Designing a helical minibinder against a PemK/MazF family toxin

This site poses a mixed chemical problem: exposed aromatic and aliphatic side chains lie among charges of both signs, so a binder must cover greasy surface while finding partners for the polar groups it buries. The target is a PemK/MazF family toxin from a type II toxin-antitoxin system of the Parcubacteria group, and the binder has 80 residues. All structures and outcomes here are computed predictions, plausible but untested by experiment.

Target sequence: MQKDFDTLNEKKKVLNKADVTAYAHPKEIWWCSLGLNIGAETDGKNKDFERPVIVMKVYNKETLVVLPITTKQKDDIFHHKIQTQWKTVWAKLTQTRVVSSKRLLRKVDVLNEANFCKLKEQWKNLL

Starting binder: NESEREAYEREMIEDLIERFERYLRIMERYLRERGIDTGKFNEFRRKYEEMKRGPLNLDELEELYEDFMDYMEAVVRANQ

Structure prediction before any mutation:
Amino acid sequence: MQKDFDTLNEKKKVLNKADVTAYAHPKEIWWCSLGLNIGAETDGKNKDFERPVIVMKVYNKETLVVLPITTKQKDDIFHHKIQTQWKTVWAKLTQTRVVSSKRLLRKVDVLNEANFCKLKEQWKNLL
Amino acid sequence: NESEREAYEREMIEDLIERFERYLRIMERYLRERGIDTGKFNEFRRKYEEMKRGPLNLDELEELYEDFMDYMEAVVRANQ
């Protein structure tokens, strides 16, 4: 238990350092602050819903294009099945969002180039 | 490898627990303040608490979390 806690702390430190020193890149999957404002927490700040997204395009350090992803199987032309290293998810091709990079909370996965290229092709076909 | 998968799953589970706990508090307050039915919210809380008492499975926790988020968004949209 104590050793597992220490391991978690080290991983959090690595992630925090990456957040300070790195941009988001295409192919990356992040927790993202999206959706409707639910209300304030005890610190007085409003909270939006948090959902995972995939980064589709980076305009600059602050401006990104993302797609929300779902773990629910969706077999239609408006969703694209993605096999990550760890699991299968579906990108919501019709819910393109331009977001501030400040809305990205934590990187959790990265898509390989071949799978990302297929996603981009399907995404562009619907634009 | 198996060690990397185990580390990934542990980290994701801990992350989801933190998020789930936070949104359970936020959503309970939202419903109470507006007098909205808590039946379905209580179902999500019971399922979540049951999961926490046993061995946690990342796939099951992710599915419950996403269903909870969908529920919360639907409630908030209906009460804008």
């Amino acid at each position: 238990m104590q050793k597992d806690f220490d391991t978690l702390n080290e991983k959090k430190k690595v992630l925090n350092k990456a957040d300070v020193t790195a941009y988001a890149h295409p192919k990356e999957i992040w927790w993202c602050s999206l959706g409707l404002n639910i209300g304030a927490e005890t610190d007085g700040k409003n909270k939006d819903f948090e959902r995972p997204v995939i980064v589709m395009k980076v305009y600059n350090k602050e401006t990104l294009v993302v797609l929300p992803i779902t773990t629910k199987q969706k077999d239609d032309i408006f969703h694209h099945k993605i096999q990550t290293q760890w699991k299968t998810v579906w990108a919501k091709l019709t819910q393109t969002r331009v977001v501030s990079s400040k809305r990205l909370l934590r990187k959790v996965d990265v898509l390989n180039e071949a799978n990302f290229c297929k996603l981009k092709e399907q995404w562009k076909n619907l634009l | 490898n198996e060690s990397e998968r185990e580390a990934y799953e542990r980290e994701m589970i801990e992350d989801l627990i933190e998020r789930f706990e936070r949104y359970l508090r936020i959503m309970e307050r939202y419903l109470r303040e507006r007098g909205i039915d808590t039946g379905k919210f209580n179902e999500f809380r019971r399922k979540y608490e049951e999961m926490k008492r046993g061995p946690l499975n990342l796939d099951e926790l992710e599915e419950l979390y996403e269903d909870f988020m969908d529920y919360m968004e639907a409630v908030v949209r209906a009460n804008q």

Binder helix 1 runs past target W86, R106, W31 and E50, while helix 3 meets target F49, R51 and the stretch from T70 to K72. Each step edits the baseline, meaning the best design so far, and is compared with it.

1. R22Y replaces a helix 1 arginine that forms a salt bridge with target E50. The edit is predicted to be neutral, and the baseline stays. The tyrosine rests against target K47 instead, which may make up for the missing ion pair.

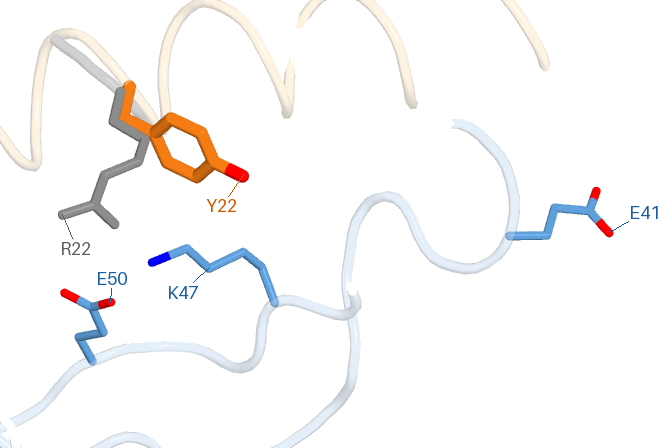
R22Y near target E41, K47 and E50, with the old side chain in gray, the new one in orange and target residues in blue. In every panel, a dashed line is a polar contact in that particular model; only those that persist from model to model count as bonds in the text.

2. R19P changes a helix 1 arginine that lies against target W31 and pairs with target E50. Predicted affinity decreases sharply, and the edit is dropped. No reliable bound arrangement emerges. Proline probably costs twice, removing those contacts and disrupting the helix, since it has no backbone amide hydrogen to donate.

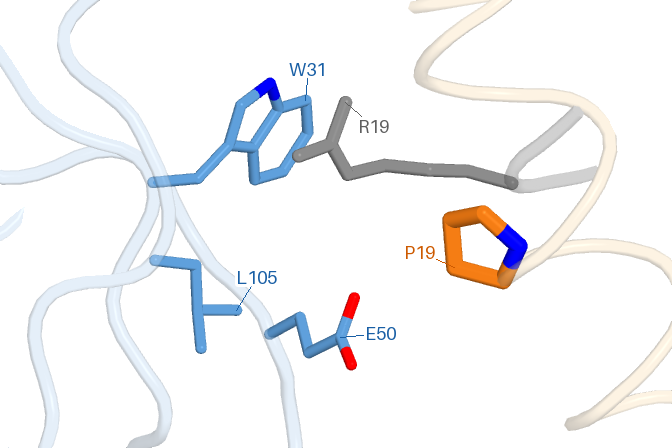
R19P beside target W31, E50 and L105.

3. Y23K, I26E and R77E come together. In helix 1, Y23 touches target I38, F49 and E50 and hydrogen bonds to the backbone of D48 and E50, while I26 touches target I38 and E41. In helix 3, R77 leans on target L36. The result is a large predicted loss, and the set is discarded. The binder cannot be placed with confidence. New charges beside nonpolar target I38 may be costly, but no single edit can be blamed.

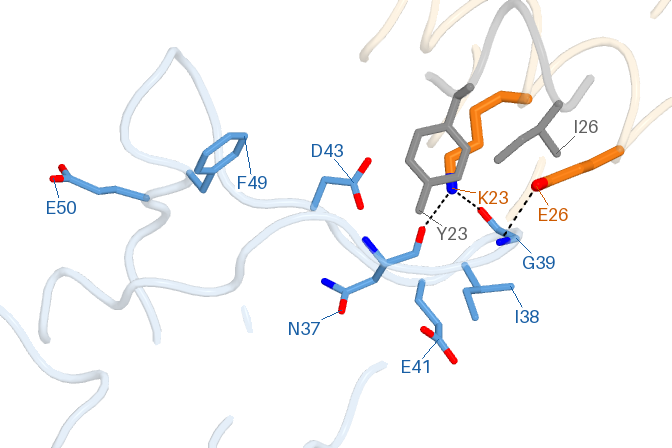
Y23K and I26E with nearby target residues, including I38, E41, F49 and E50.

4. R19K alters the arginine that contacts target W31 and E50, while M69F and E73V alter two helix 3 residues covering target F49. Both also engage target R51, M69 through a backbone hydrogen bond and E73 through a salt bridge. The combination is predicted to be strongly deleterious and is not kept. Its binding geometry is uncertain; a lost ion pair and crowding around target F49 are possible causes that this step cannot separate.

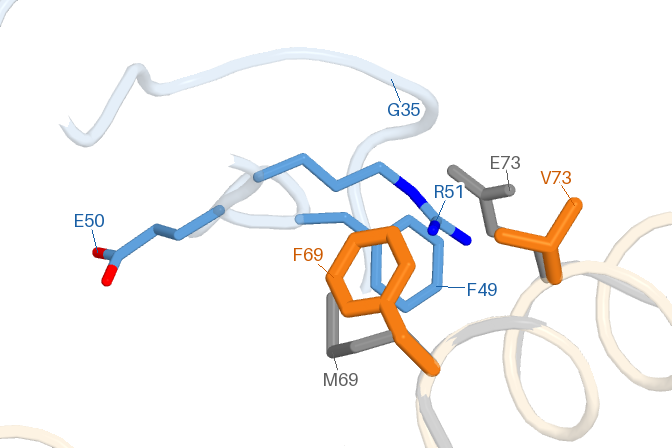
M69F and E73V, laid onto the earlier design's pose, near target F49, E50 and R51.

5. Y65R replaces a helix 3 tyrosine that sits against target W31 and hydrogen bonds to the backbone of target E50. A large predicted loss follows, so the tyrosine stays. The model finds no dependable way to dock this variant. The rigid ring probably both covers the tryptophan and positions the hydroxyl, which a flexible, charged arginine does poorly.

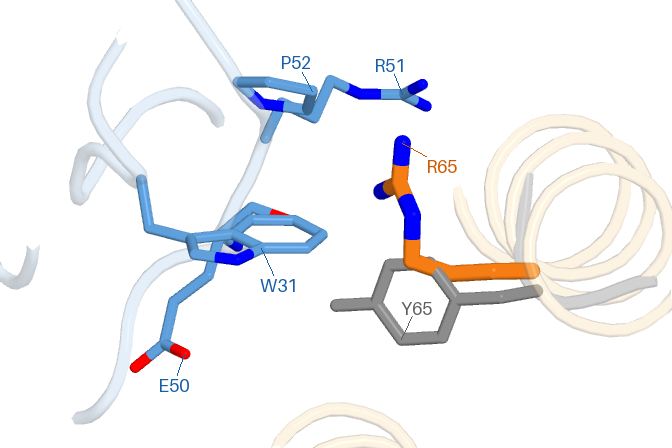
Y65R, overlaid on the earlier design's pose, with target W31, E50, R51 and P52.

6. M69W enlarges the helix 3 residue that touches target F49 and makes a backbone hydrogen bond to target R51. Predicted affinity decreases, and methionine is retained. The tryptophan contacts both target residues, and binder V76 reaches target I38. However, the hydrogen bond disappears, as do the salt bridge from binder D70 to target R51 and the packing of binder D15 against target R106. The bulky ring seems to gain contact at the expense of other interactions.

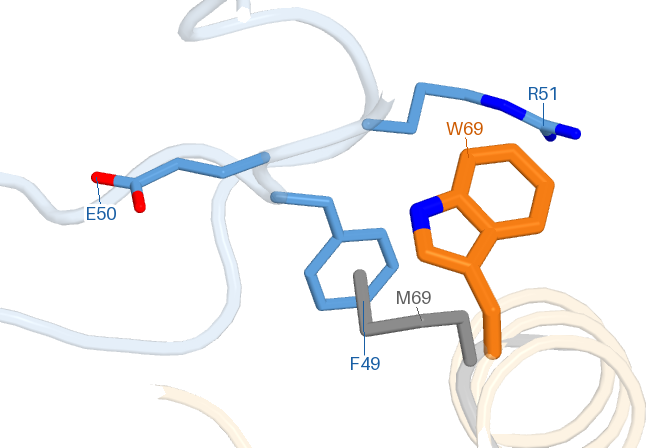
M69W beside target F49, E50 and R51.

7. D70L changes a helix 3 aspartate that pairs with target R51 and K72. The edit is predicted to be deleterious and is set aside. Leucine finds no lasting partner, although binder R22 and V76 gain contacts with target K47 and I38, respectively. These apparently do not repay the loss of a carboxylate between two positive charges.

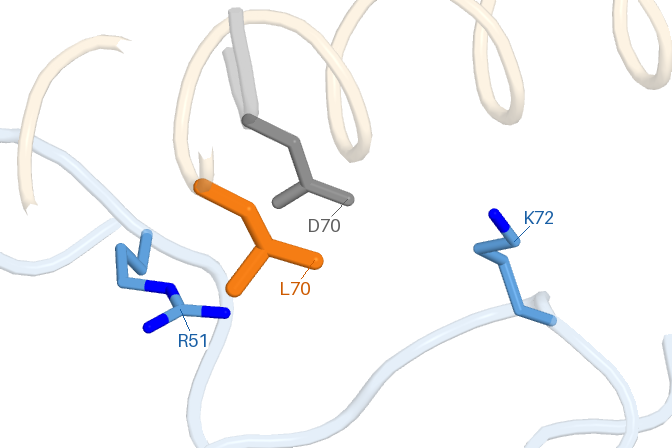
D70L with target R51 and K72.

8. R77W replaces the arginine near the end of helix 3 that leans on target L36. This brings a predicted loss, leaving the baseline unchanged. Tryptophan makes no consistent contact, the binder shifts, and binder R5 loses its hydrogen bond to the backbone of target W86. Arginine's flexible chain may fit this loop more easily than a broad ring does.

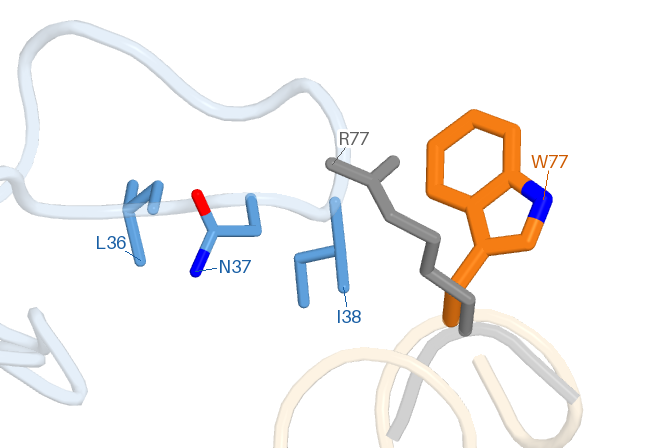
R77W near target L36, N37 and I38.

9. Y23H puts a smaller ring in helix 1, where tyrosine touches target I38, F49 and E50 and bonds to the backbone of D48 and E50. Predicted affinity increases, and this variant becomes the baseline. Histidine retains only the packing against target E50, so the contacts do not explain the gain. A compact polar ring may simply be easier to accommodate here.

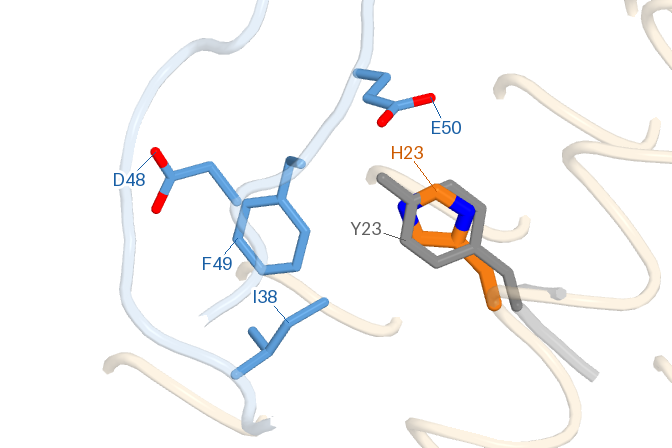
Y23H among target I38, D48, F49 and E50.

10. R19Q, R22K and M69E are made on the baseline carrying H23. Both arginines pair with target E50, R19 also covers target W31, and M69 meets target F49 and R51. Together the edits give a large predicted loss, and none is kept. No trustworthy complex is obtained. Removing a charge near target E50 and putting an acid against target F49 could each contribute.

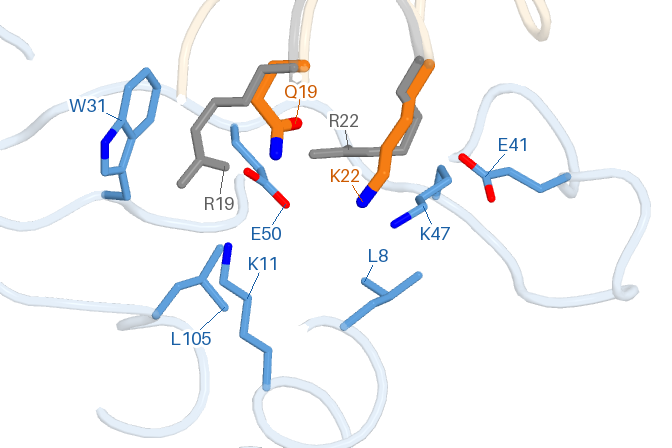
R19Q and R22K with surrounding target residues, including W31, E41, K47 and E50.

11. R22W exchanges the helix 1 arginine paired with target E50 for a large aromatic residue. Predicted affinity is essentially unchanged, so arginine remains. The tryptophan lies against target E41 and K47. As with tyrosine, new packing appears to offset the lost salt bridge.

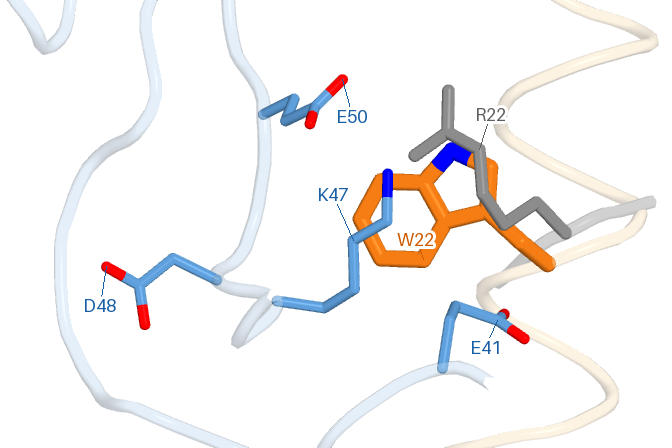
R22W near target E41, K47, D48 and E50.

12. E11L changes a helix 1 glutamate that lies along target R106 and forms a salt bridge with it. The outcome is a predicted loss, and the edit is dropped. Leucine only grazes target K12, binder M12 loses contact with target V108, and binder R19 now sits close to the like charge of target R106. The glutamate probably helps both to position the helix and to balance the local positive charge.

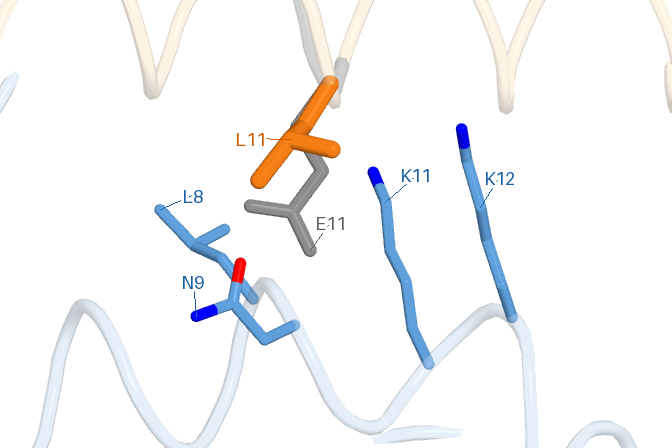
E11L, with the old binder laid onto the new pose, near target L8, N9, K11 and K12.

13. D70P replaces the helix 3 aspartate that bridges target R51 and K72. Predicted affinity decreases, and the aspartate stays. Proline makes no stable target contact. Binder R22 gains contact with target K47, but binder M69 loses its backbone hydrogen bond to target R51, and binder V76 leaves target F49. Since leucine also fares worse here, the missing charge is the likely common cause, perhaps joined by helix distortion.

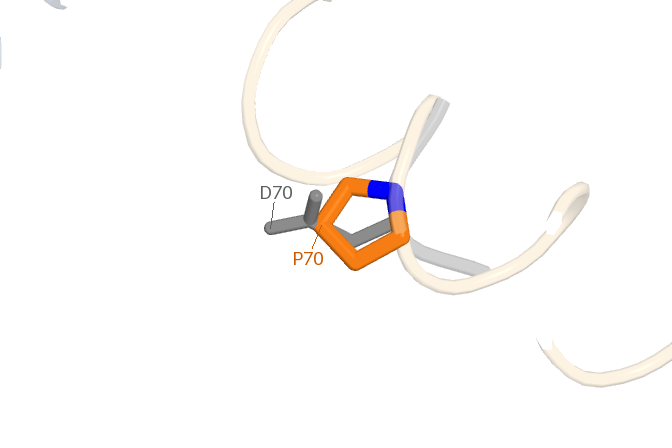
D70P, with the old binder laid onto the new pose and no target residue close enough to draw.

14. R22D and R29M in helix 1 accompany E73K in helix 3. Binder R22 pairs with target E50, binder R29 just brushes target E41, and binder E73 covers target F49 while pairing with R51. The set is predicted to be severely deleterious and is discarded. Its placement on the target is unresolved. The two charge reversals could turn attraction into repulsion, although their separate effects are unknown.

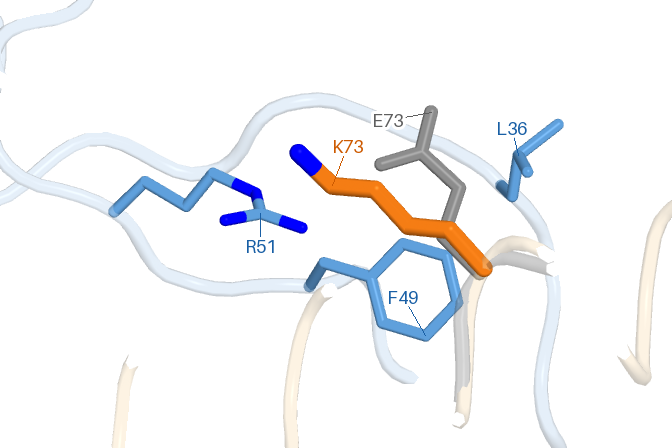
E73K, superposed on the earlier design's pose, with target L36, F49 and R51.

15. R22K, now alone, swaps the arginine paired with target E50 for another cation. There is no clear predicted gain or loss, and the baseline holds. Lysine keeps the salt bridge but approaches the positive target K47, and binder Y30 loses contact with target I38. This tolerance suggests that the loss in step 10 involves the other edits.

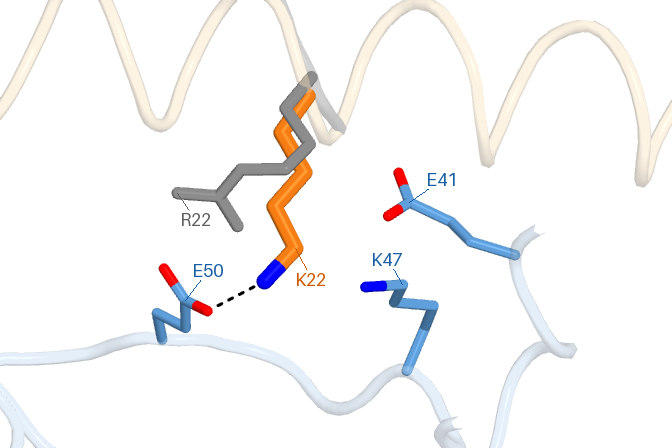
R22K beside target E41, K47 and E50.

16. Y8W in helix 1 is combined with D59K and E63D in helix 3. Binder Y8 rests on target W86, binder D59 has no persistent partner, and binder E63 only skims target T71 and K72. The result is a predicted gain, and all three edits enter the baseline. Binder W8 contacts target W86 and K87 and hydrogen bonds to the backbone of V108. Binder K59 bonds to the backbone of target T71, as binder E66 gives up its own bond to that backbone. Binder D63 hydrogen bonds to target T71 and lies against K72. Either the larger ring or the rearranged polar contacts could supply the benefit.

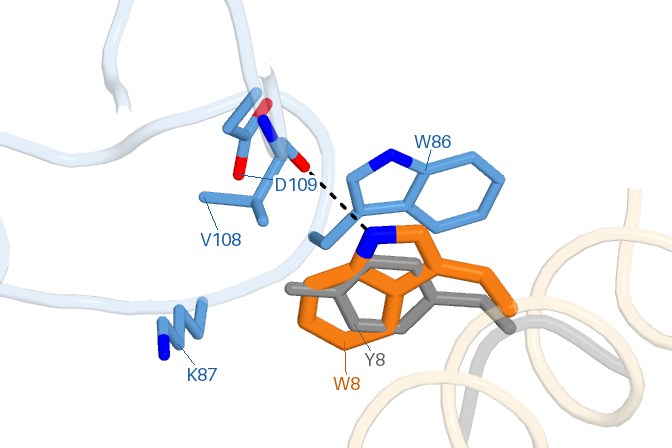
Y8W with target W86, K87, V108 and D109.

The best design carries Y8W, Y23H, D59K and E63D, which together give a large predicted gain over the start.

Final binder: NESEREAWEREMIEDLIERFERHLRIMERYLRERGIDTGKFNEFRRKYEEMKRGPLNLKELEDLYEDFMDYMEAVVRANQ

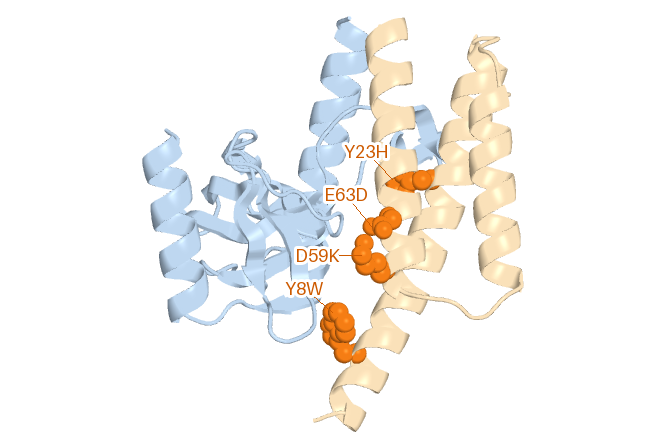
The whole final complex, with the target in pale blue, the binder in pale orange and side chains that differ from the start as orange spheres.

The predictions favor a binder that covers the target's exposed aromatic rings and matches the charges beside them. Target W31 is met by binder L16, R19 and Y65, with the tyrosine's ring and hydroxyl looking especially valuable. Target F49 is covered by binder M69, M72, E73 and V76, and flexible methionine is preferred to tryptophan at 69. Acids are favored at binder positions 11 and 70, facing target R106 and R51. Binder D15 and E73 make similar pairs, though neither is edited alone. Histidine is preferred to tyrosine at binder position 23, and in the final model it also bonds to the backbone of target D48. Binder W8, K59 and D63 are favored as a group, engaging the target loops around W86 and T71.

Binder position 22 is permissive, accepting arginine, lysine, tyrosine or tryptophan about equally. The predictions argue against proline within the contact helices, leucine in place of paired acids, arginine at 65 and tryptophan at 69 or 77. Less directly, the combined edits caution against reversing paired charges or adding new charges against the target's nonpolar patches.